Side-chain edits in an antibody Fv directed at a Neisseriales (2Fe-2S)-binding protein

The site on this (2Fe-2S)-binding protein from Neisseriales mixes exposed leucines and valines with arginines, lysines and an aspartate, spread over helices and loops. A binder has to cover the nonpolar groups while leaving the charges either paired or in water. All structures and binding outcomes described here are computed, and none is measured.

Target: MPQVAFFDEAGEPITTLDAVAGGKLIDLAQFHGLPLHWRCGQGTCGTCRIKVSIAGAPALPVGRLERNVLLREKLIDTAAAVSDKWPADGVRWRLACHVVVIDADLSVTLPSAP

Starting Fv: VH: EVQLQESGAELMKPGASVKISCKATGYTFTSRSMEWIKQRPGHSLEWIGEIYFWDGETYYNEKVKGKVTFTADASSNTAYMQLSSLTSEDSAVYYCARFSSDGYYWGQGTTLTVSS VL: DIELTQSPATLSVTPGDSVSLSCRASQSVFIFLHWYQQKSHESPRLLIKYASLLDSGIPSRFSGSGSGTDFTLSINSVETEDFGVYFCQQTHNVQVTFGGGTKLDIK

The two are predicted to dock like this:
């Protein structure tokens, strides 16, 4: 049963939740009333930006539409957009509405503003 | 290296259904997607849609809504496209394609001929 | 759907000439515009991604420029292996679209 640990921008723990693999991260955060910014719910506006890290830094699936928003919002550059590898520090910008919980523990940082 | 092998050419009658397969070899990974592209002779490329292997989510060209169904079998690294209610307008070459970190790979194409 | 209009439809050149191919989008696609080459009886081949990033293994005589609605593929000193059809593709929207193609013929 994967766990998702949520932190604020200062690195202080907010909570840790048990999650179901295959579920969307935005649904988990919204159900528990976490301070996640969002607007469109469609994954096109970039307001649900979060930072994600995962133990062992495996390749996380990133779809075309999410990648486009991350690139447009300058959260990644074109070199990152064509790569399927994590940065060396294992932390990556993601959009909560696109992140599917996998069978691995996640650490998520919620920015204080979009 | 990554290779995409499509099923063989199909000769079909109007009104029938066909299922085209695209098998990925070289590497086995579920973090990818598969796209499908149609090309009629002498015409440009037409995007049919894509499927994500990790969650099975699908995106279809609105013009083929109700005609096309994508499925995938992650255990065999194979994606499928089913076309229903075939007409002569469906006669084309159908490509599968996959994005990878070292390139954008295309299948060899499957020729579909729909003839009465 | 975003329409991509390619011009010219056909371009006849002599090897050694330099050429520019145009792709115009009906609305902004930012940099989410890609270029492909297709030779007779072959699958398409990616040349340029994100308007200007050369794909691995593509000769440096190919280059891409533009953003928003107006994009250009340039071939500096065309070689005989470059003849074929060139397509642009936008991936900005959920609905992916291709241009109608520019045929590059030997004069």
């Amino acid at each position: 049963m994967p766990q998702v640990a949520f932190f604020d921008e200062a690195g202080e723990p907010i909570t840790t939740l048990d999650a179901v693999a295959g579920g969307k991260l935005i649904d988990l955060a919204q159900f528990h009333g976490l301070p996640l910014h969002w607007r469109c719910g469609q994954g096109t506006c970039g307001t649900c930006r979060i930072k994600v890290s995962i133990a062992g830094a495996p390749a996380l699936p990133v779809g075309r539409l999410e990648r486009n928003v991350l690139l447009r919002e300058k959260l990644i550059d074109t070199a990152a957009a064509v790569s399927d590898k994590w940065p060396a520090d294992g932390v990556r910008w993601r959009l909560a509405c696109h992140v599917v919980v996998i069978d691995a523990d996640l650490s998520v940082t919620l920015p204080s503003a979009p | 290296e990554v290779q995409l092998q499509e099923s063989g050419a199909e000769l079909m009658k109007p009104g029938a259904s066909v299922k085209i397969s695209c098998k990925a070899t070289g590497y086995t990974f579920t973090s990818r997607s598969m796209e499908w592209i149609k090309q009629r002779p002498g015409h440009s490329l037409e995007w049919i849609g894509e499927i994500y292997f990790w969650d099975g989510e699908t995106y279809y060209n609105e013009k083929v809504k109700g005609k096309v169904t994508f499925t995938a079998d992650a255990s065999s690294n194979t994606a499928y496209m089913q076309l229903s209610s075939l007409t002569s307008e469906d006669s084309a070459v159908y490509y599968c394609a996959r994005f990878s970190s070292d390139g954008y790979y295309w299948g060899q194409g499957t020729t579909l001929t729909v003839s009465s | 759907d975003i329409e991509l209009t390619q011009s010219p439809a056909t371009l006849s050149v002599t090897p050694g000439d330099s050429v520019s191919l145009s792709c115009r989008a009906s609305q902004s696609v930012f940099i989410f515009l890609h270029w492909y080459q297709q030779k007779s009886h072959e699958s398409p081949r990616l040349l340029i991604k994100y308007a200007s990033l050369l794909d691995s293994g593509i000769p440096s005589r190919f280059s891409g420029s533009g953003s928003g609605t107006d994009f250009t593929l340039s071939i500096n000193s065309v070689e005989t292996e470059d003849f074929g059809v060139y397509f642009c593709q936008q991936t900005h929207n959920v609905q992916v679209t291709f241009g109608g193609g520019t045929k590059l013929d030997i004069k």

Numbering runs sequentially along each chain and follows no antibody scheme. Binder residues carry VH or VL, and residues without a prefix belong to the target.

At the start, VH E50 forms a salt bridge with R64, which also hydrogen-bonds to the CDR-L3 backbone. CDR-L1 lies against helical N68, L71 and R72. VH F99, VL K49 and VL Y50 surround V82, VH W54 covers P61 and G63, and VH R32 pairs with D84.

The first variant combines VH S101->Y, VL F32->L and VL V96->E, and comes out level with the start in the prediction. The CDR-H3 tyrosine reaches beyond D84 to hydrogen-bond with R67 and the V62 backbone, the glutamate pairs with R64, and the leucine gives up L71. The cost of burying polar groups may offset the new bonds. The edits are not kept.

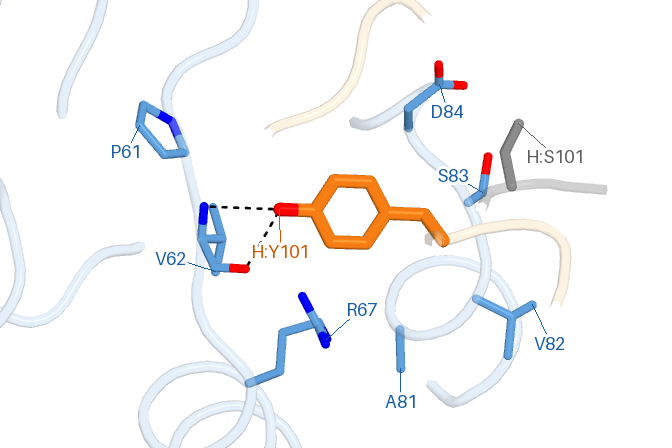
VH S101->Y near V62, R67 and D84, with the old side chain gray, the new one orange and target residues blue. Dashes in these pictures mark polar contacts in a single prediction; some don't hold up in repeat predictions, and the text doesn't count them.

VL I31->N with VL F32->W gives a far poorer predicted binder. Both original CDR-L1 residues touch L71, and the variant cannot be placed reliably on the target. A polar amide and a bulkier ring may fit this helix badly, but neither is tested alone.

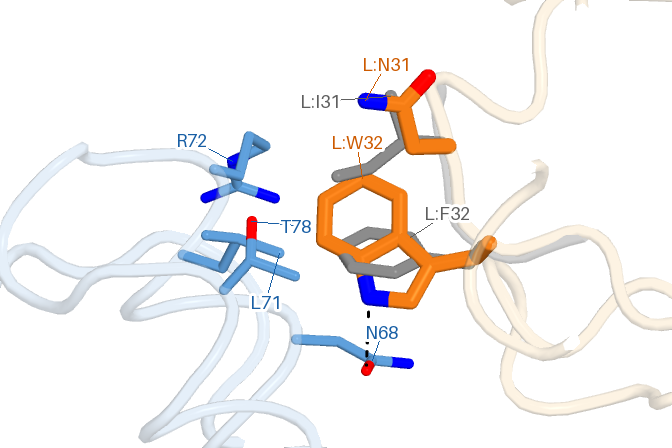
VL I31->N and VL F32->W beside N68, L71 and R72.

A variant with VH S101->R, VL T91->K and VL V94->Y falls far behind the start in the prediction. Its binding geometry is uncertain, so the new contacts are unknown. VL T91 and VL V94 originally hold R64 through their backbones, and a lysine beside that arginine could be repelled.

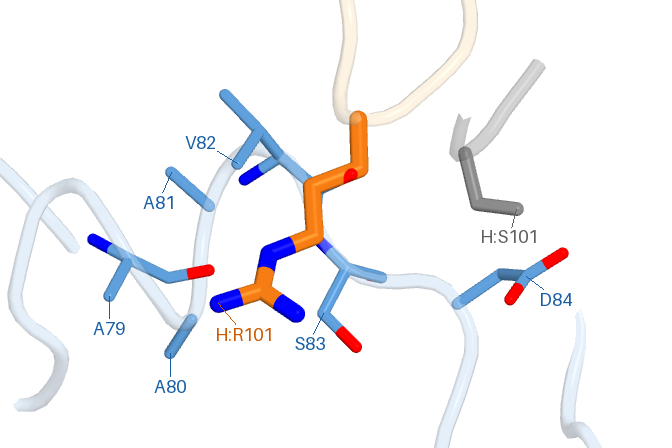
VH S101->R near V82, S83 and D84, with the variant superimposed on the earlier design's pose.

For VH D55->Q, VL H92->D and VL N93->G, the predicted effect is positive. In CDR-L3, the aspartate forms a salt bridge with R72 where histidine only grazed the helix, and glycine preserves the backbone bond to R64. The glutamine sits loosely by H98 and V100. The new charge pair is a plausible cause, though not isolated, and all three edits enter the best design so far.

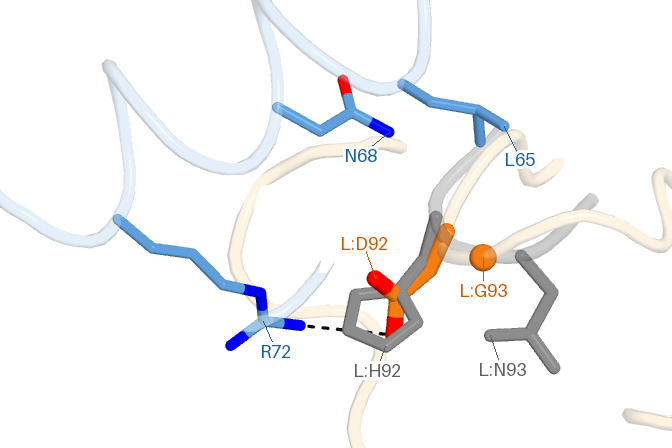
VL H92->D and VL N93->G beside L65, N68 and R72.

On that background, VH R32->N, VH E50->D and VL Y50->T leave predicted binding about the same and are dropped. Asparagine exchanges the D84 salt bridge for a hydrogen bond to K85, and the shorter acid still reaches R64. Threonine keeps V82 but loses the tyrosine's contacts with L71, T78 and A81, so gains and losses may cancel.

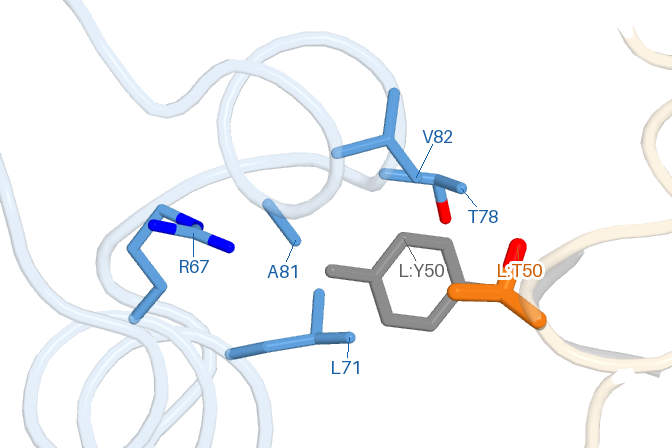
VL Y50->T facing L71, T78, A81 and V82.

The pair VH R32->H and VL F32->L outperforms the best design so far in silico and is carried forward. In CDR-H1, histidine gives up the D84 salt bridge and rests against K85, which may prefer a mostly neutral neighbor. The leucine retains only N68, while VL F30 and VL I31 take over L71 and VL Y50 bonds to the A81 backbone. The smaller side chain perhaps lets its neighbors settle, although it brought no net gain in the first variant.

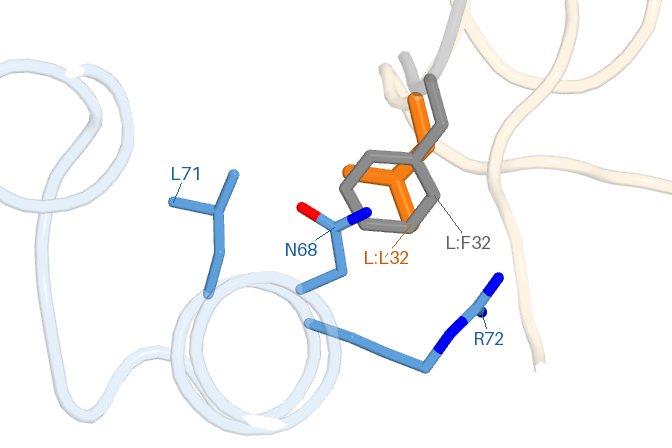
VL F32->L beside N68, L71 and R72.

With VH Y59->T and VL T91->R, the design is a poorer predicted binder. Threonine loses the tyrosine's marginal contacts with L65 and H98. Arginine keeps the backbone bonds of VL T91 but loses its side-chain bond to N68 and brings positive charge close to R64, a likely penalty.

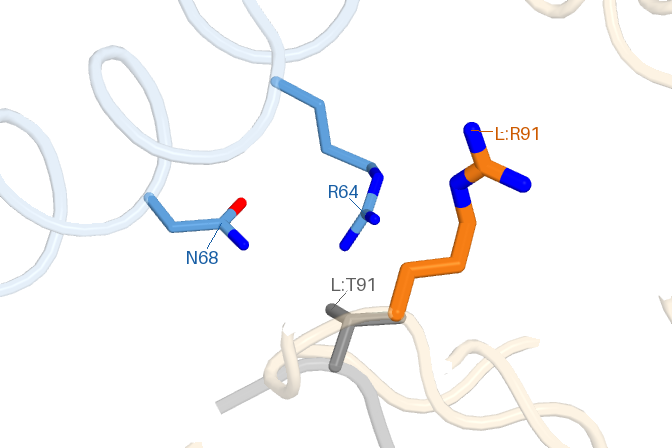
VL T91->R next to R64 and N68.

The variant carrying VH W54->Q, VL G93->V and VL V94->L underperforms in silico. Both CDR-L3 positions keep their backbone bonds to R64, whereas the CDR-H2 glutamine hardly reaches the P61 to G63 loop that tryptophan covered. Losing a broad ring against this loop probably contributes, as may hydrogen bonds lost elsewhere.

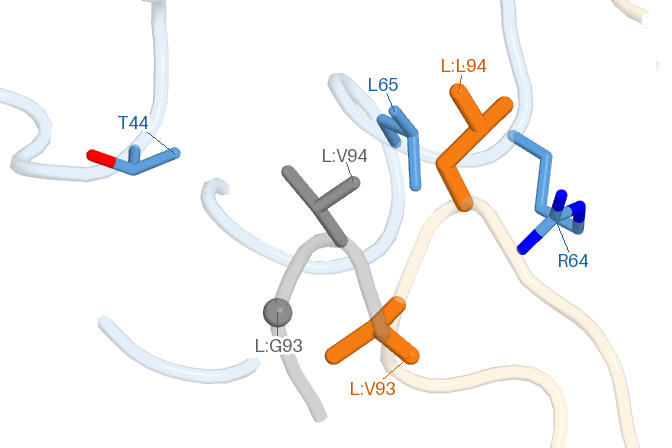
VL G93->V and VL V94->L near T44, R64 and L65.

Together, VH F29->L, VH Y52->V and VH S100->G come out ahead in the prediction and are retained. VH position 29 has no stable target contact before or after. Valine loses the tyrosine's bonds to the R64 and L65 backbone, and glycine loses a bond to D84. VH Q55 now hydrogen-bonds to H98, which suggests that CDR-H2 resettles, but the contacts do not fully explain the gain.

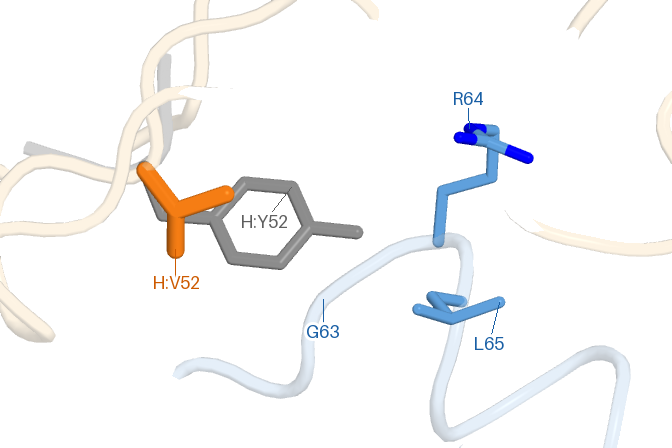
VH Y52->V beside G63, R64 and L65.

The predicted effect of VH S101->R, VL F30->Y and VL I31->T is neutral, and they are not adopted. Arginine reproduces the serine's contact with S83 and its backbone bond to D84, a bond that needs no particular side chain. Both CDR-L1 edits loosen the hold on L71, while the tyrosine stays against R72.

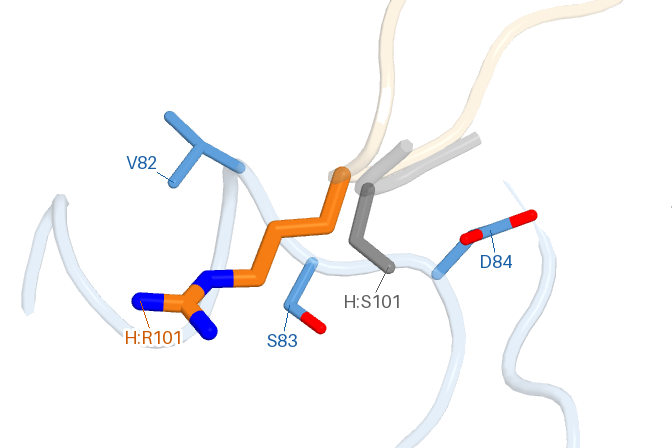
VH S101->R alongside V82, S83 and D84.

VL I31->Y with VL T91->L also makes little difference in silico and is set aside. Tyrosine covers L71 as isoleucine did. Leucine keeps contact with R64 and the backbone bond to N68, but loses the threonine's other hydrogen bonds. An uncharged replacement thus seems easier to accommodate here than lysine or arginine.

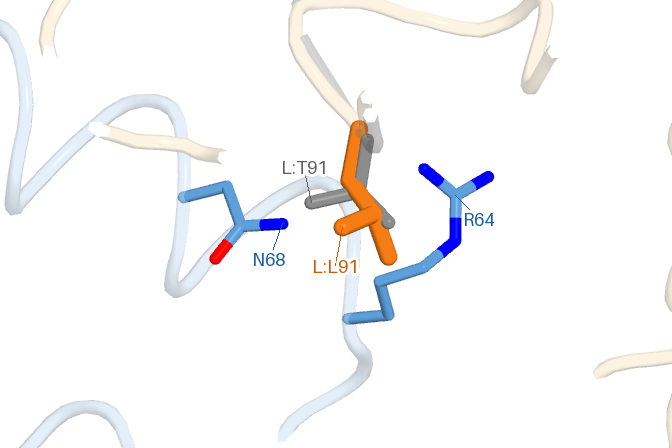
VL T91->L next to R64 and N68.

Combining VH S31->L, VH H32->Y and VH E50->P has a strongly negative predicted effect. Leucine remains peripheral, and tyrosine lies against D84 and K85 without the histidine's hydrogen bond. Proline removes the salt bridge to R64, and although VH E35 takes up that pairing, VH W54 leaves its target loop. Proline may distort the base of CDR-H2.

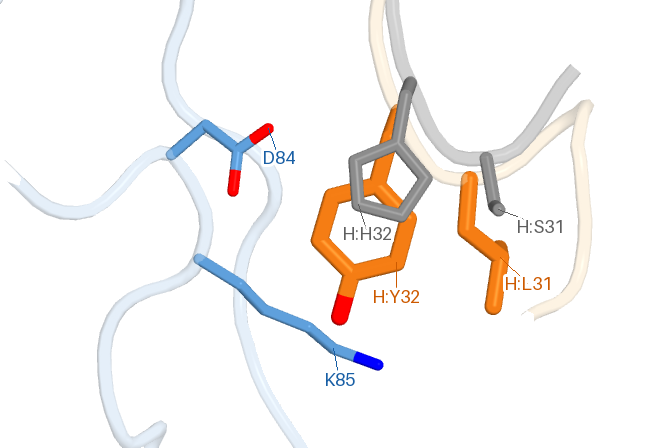
VH S31->L and VH H32->Y near D84 and K85.

A variant with VH H32->R, VH F99->Y and VL D92->L roughly ties in the prediction and is not kept. Arginine regains the D84 salt bridge but approaches the like charge of K85. Tyrosine stays on V82 and bonds to its backbone, while releasing R67 and D84. Leucine replaces the R72 salt bridge with packing, so that charge pair appears dispensable in this combination.

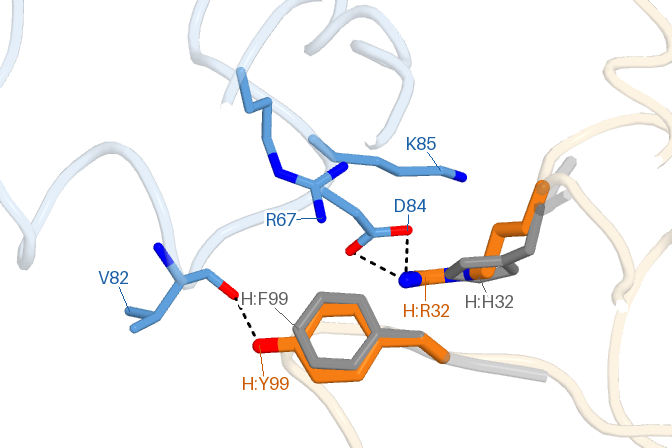
VH H32->R and VH F99->Y among R67, V82, D84 and K85.

When VH H32->R accompanies VH Q55->D and VL F30->S, the variant comes out behind in the prediction. Arginine again pairs with D84, aspartate loses the glutamine's bonds to H98, and serine is too small to cover L71 and R72. Since the preceding variant tolerates the arginine, the other two edits are the likelier causes.

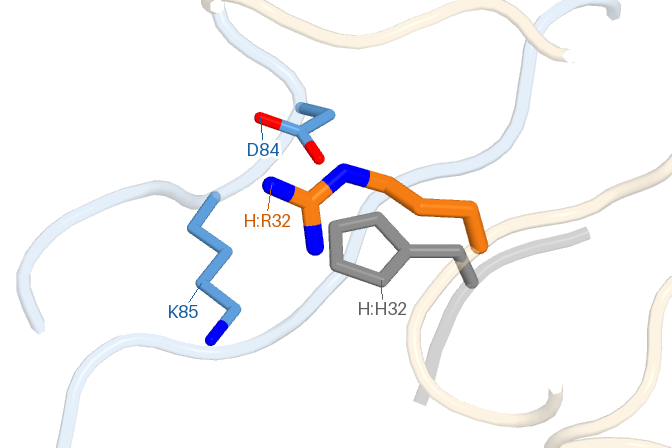
VH H32->R beside D84 and K85.

VH H32->V, VL Y50->R and VL L53->I underperform by a wide margin in silico. Valine loses the D84 bond and the K85 contact. In CDR-L2, arginine keeps V82 but not N68, L71 or A81, and isoleucine leaves T78. VH F99 also disengages, suggesting that the largely nonpolar cluster around V82 accepts the added charge poorly.

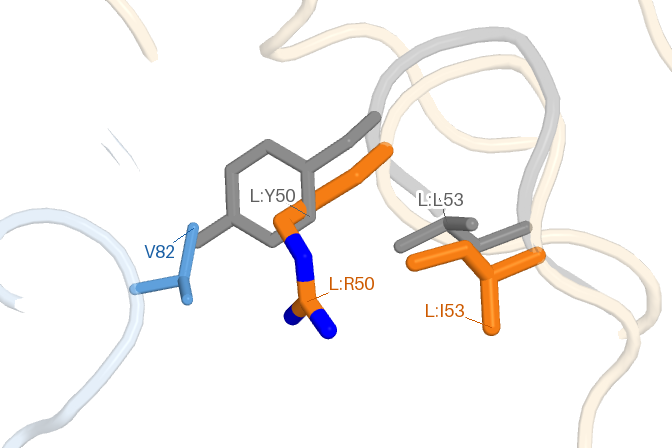
VL Y50->R and VL L53->I near V82, with the old binder superimposed on the new pose.

Predicted binding is essentially unchanged by VH S101->R with VL K49->Y, and neither is retained. The framework tyrosine touches V82 as lysine did, and arginine again preserves the contacts with S83 and D84. This tolerance points to the CDR-L3 edits as the likelier problem in the third variant.

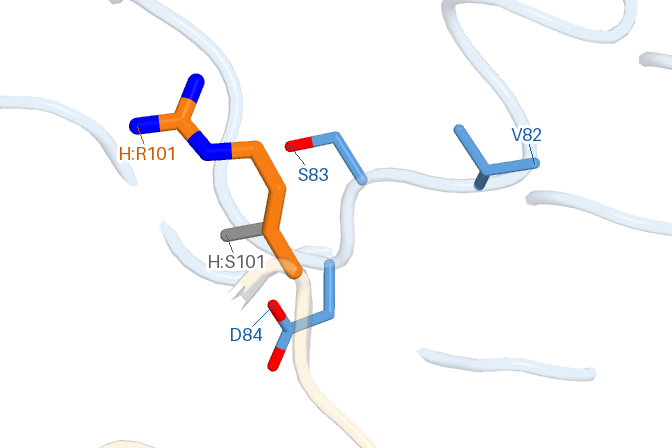
VH S101->R against V82, S83 and D84.

Introducing VH S31->Y, VL L32->D and VL G93->W yields a much poorer predicted binder. Tyrosine only brushes P61, aspartate loses the leucine's packing against N68, and tryptophan keeps the backbone bond to R64. VH F99 loses R67, V82 and D84. An unpaired acid or the added bulk may shift the Fv on the target.

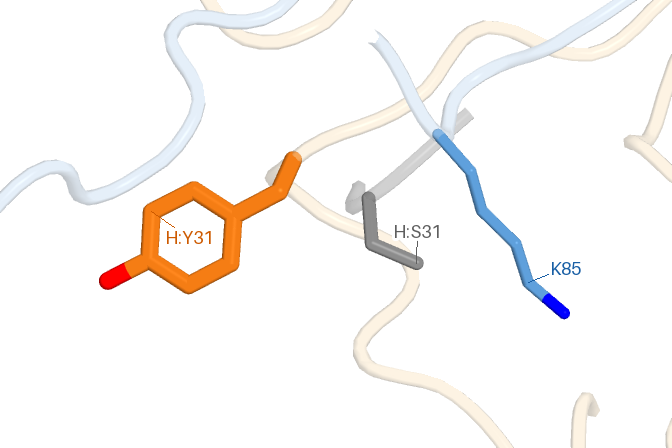
VH S31->Y near K85.

For VH H32->S, VL L32->K and VL Y50->M, the predicted effect is negative. Serine gives up the histidine's hold on D84 and K85. Lysine reaches L71 and bonds to the N68 backbone, but sits close to positively charged R72. Methionine covers T78, A81 and V82 without the tyrosine's hydrogen bonds, and VH F99 again loses its contacts. Repulsion and lost bonds may both contribute.

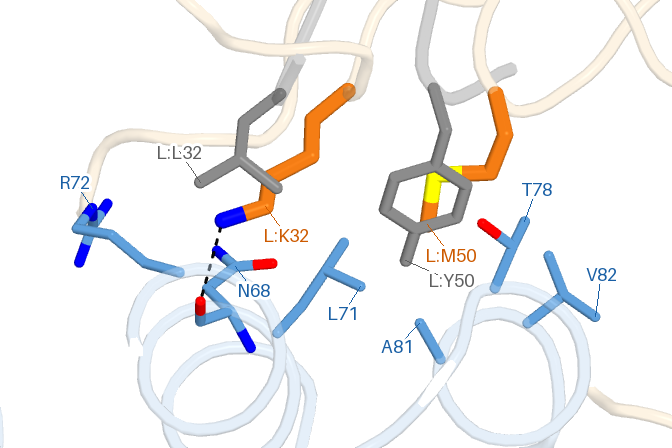
VL L32->K and VL Y50->M along N68, L71, R72 and V82.

The best design overall is the ninth variant, a far better predicted binder than the start, with a confidently modelled interface. It carries VH F29->L, VH R32->H, VH Y52->V, VH D55->Q, VH S100->G, VL F32->L, VL H92->D and VL N93->G.

Final Fv: VH: EVQLQESGAELMKPGASVKISCKATGYTLTSHSMEWIKQRPGHSLEWIGEIVFWQGETYYNEKVKGKVTFTADASSNTAYMQLSSLTSEDSAVYYCARFGSDGYYWGQGTTLTVSS VL: DIELTQSPATLSVTPGDSVSLSCRASQSVFILLHWYQQKSHESPRLLIKYASLLDSGIPSRFSGSGSGTDFTLSINSVETEDFGVYFCQQTDGVQVTFGGGTKLDIK

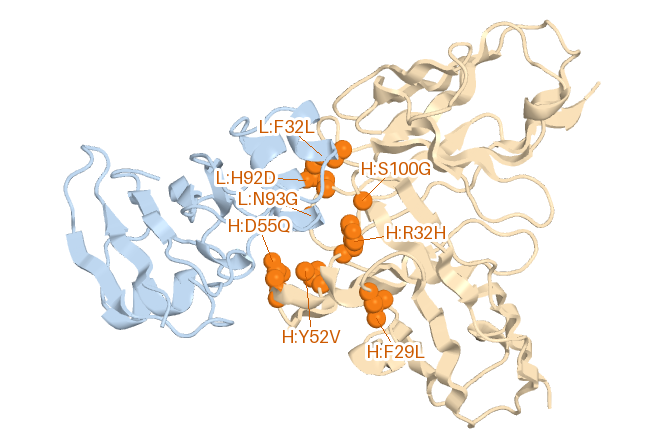
The final complex, with the target pale blue, the binder pale orange and side chains that differ from the start as orange spheres.

The predictions favor acidic or neutral partners for the target's helical arginines: an acid at VH 50 and the CDR-L3 backbone for R64, and aspartate or leucine at VL 92 for R72. They favor aromatic cover from VH W54 on the P61 to G63 loop, VL F30 on L71 and R72, and VL Y50 and VH F99 around V82. Leucine at VL 32 suits N68, histidine at VH 32 suits the adjacent charges of D84 and K85, and glutamine at VH 55 can bond to H98. VH 101 and VL 49 appear permissive.

Because the edits come in groups, each preference is an inference. On that basis, the predictions favor avoiding positive charge at VL 91, either charge at VL 32, arginine at VL 50, proline at VH 50, and smaller polar replacements for the rings at VH 54 and VL 30.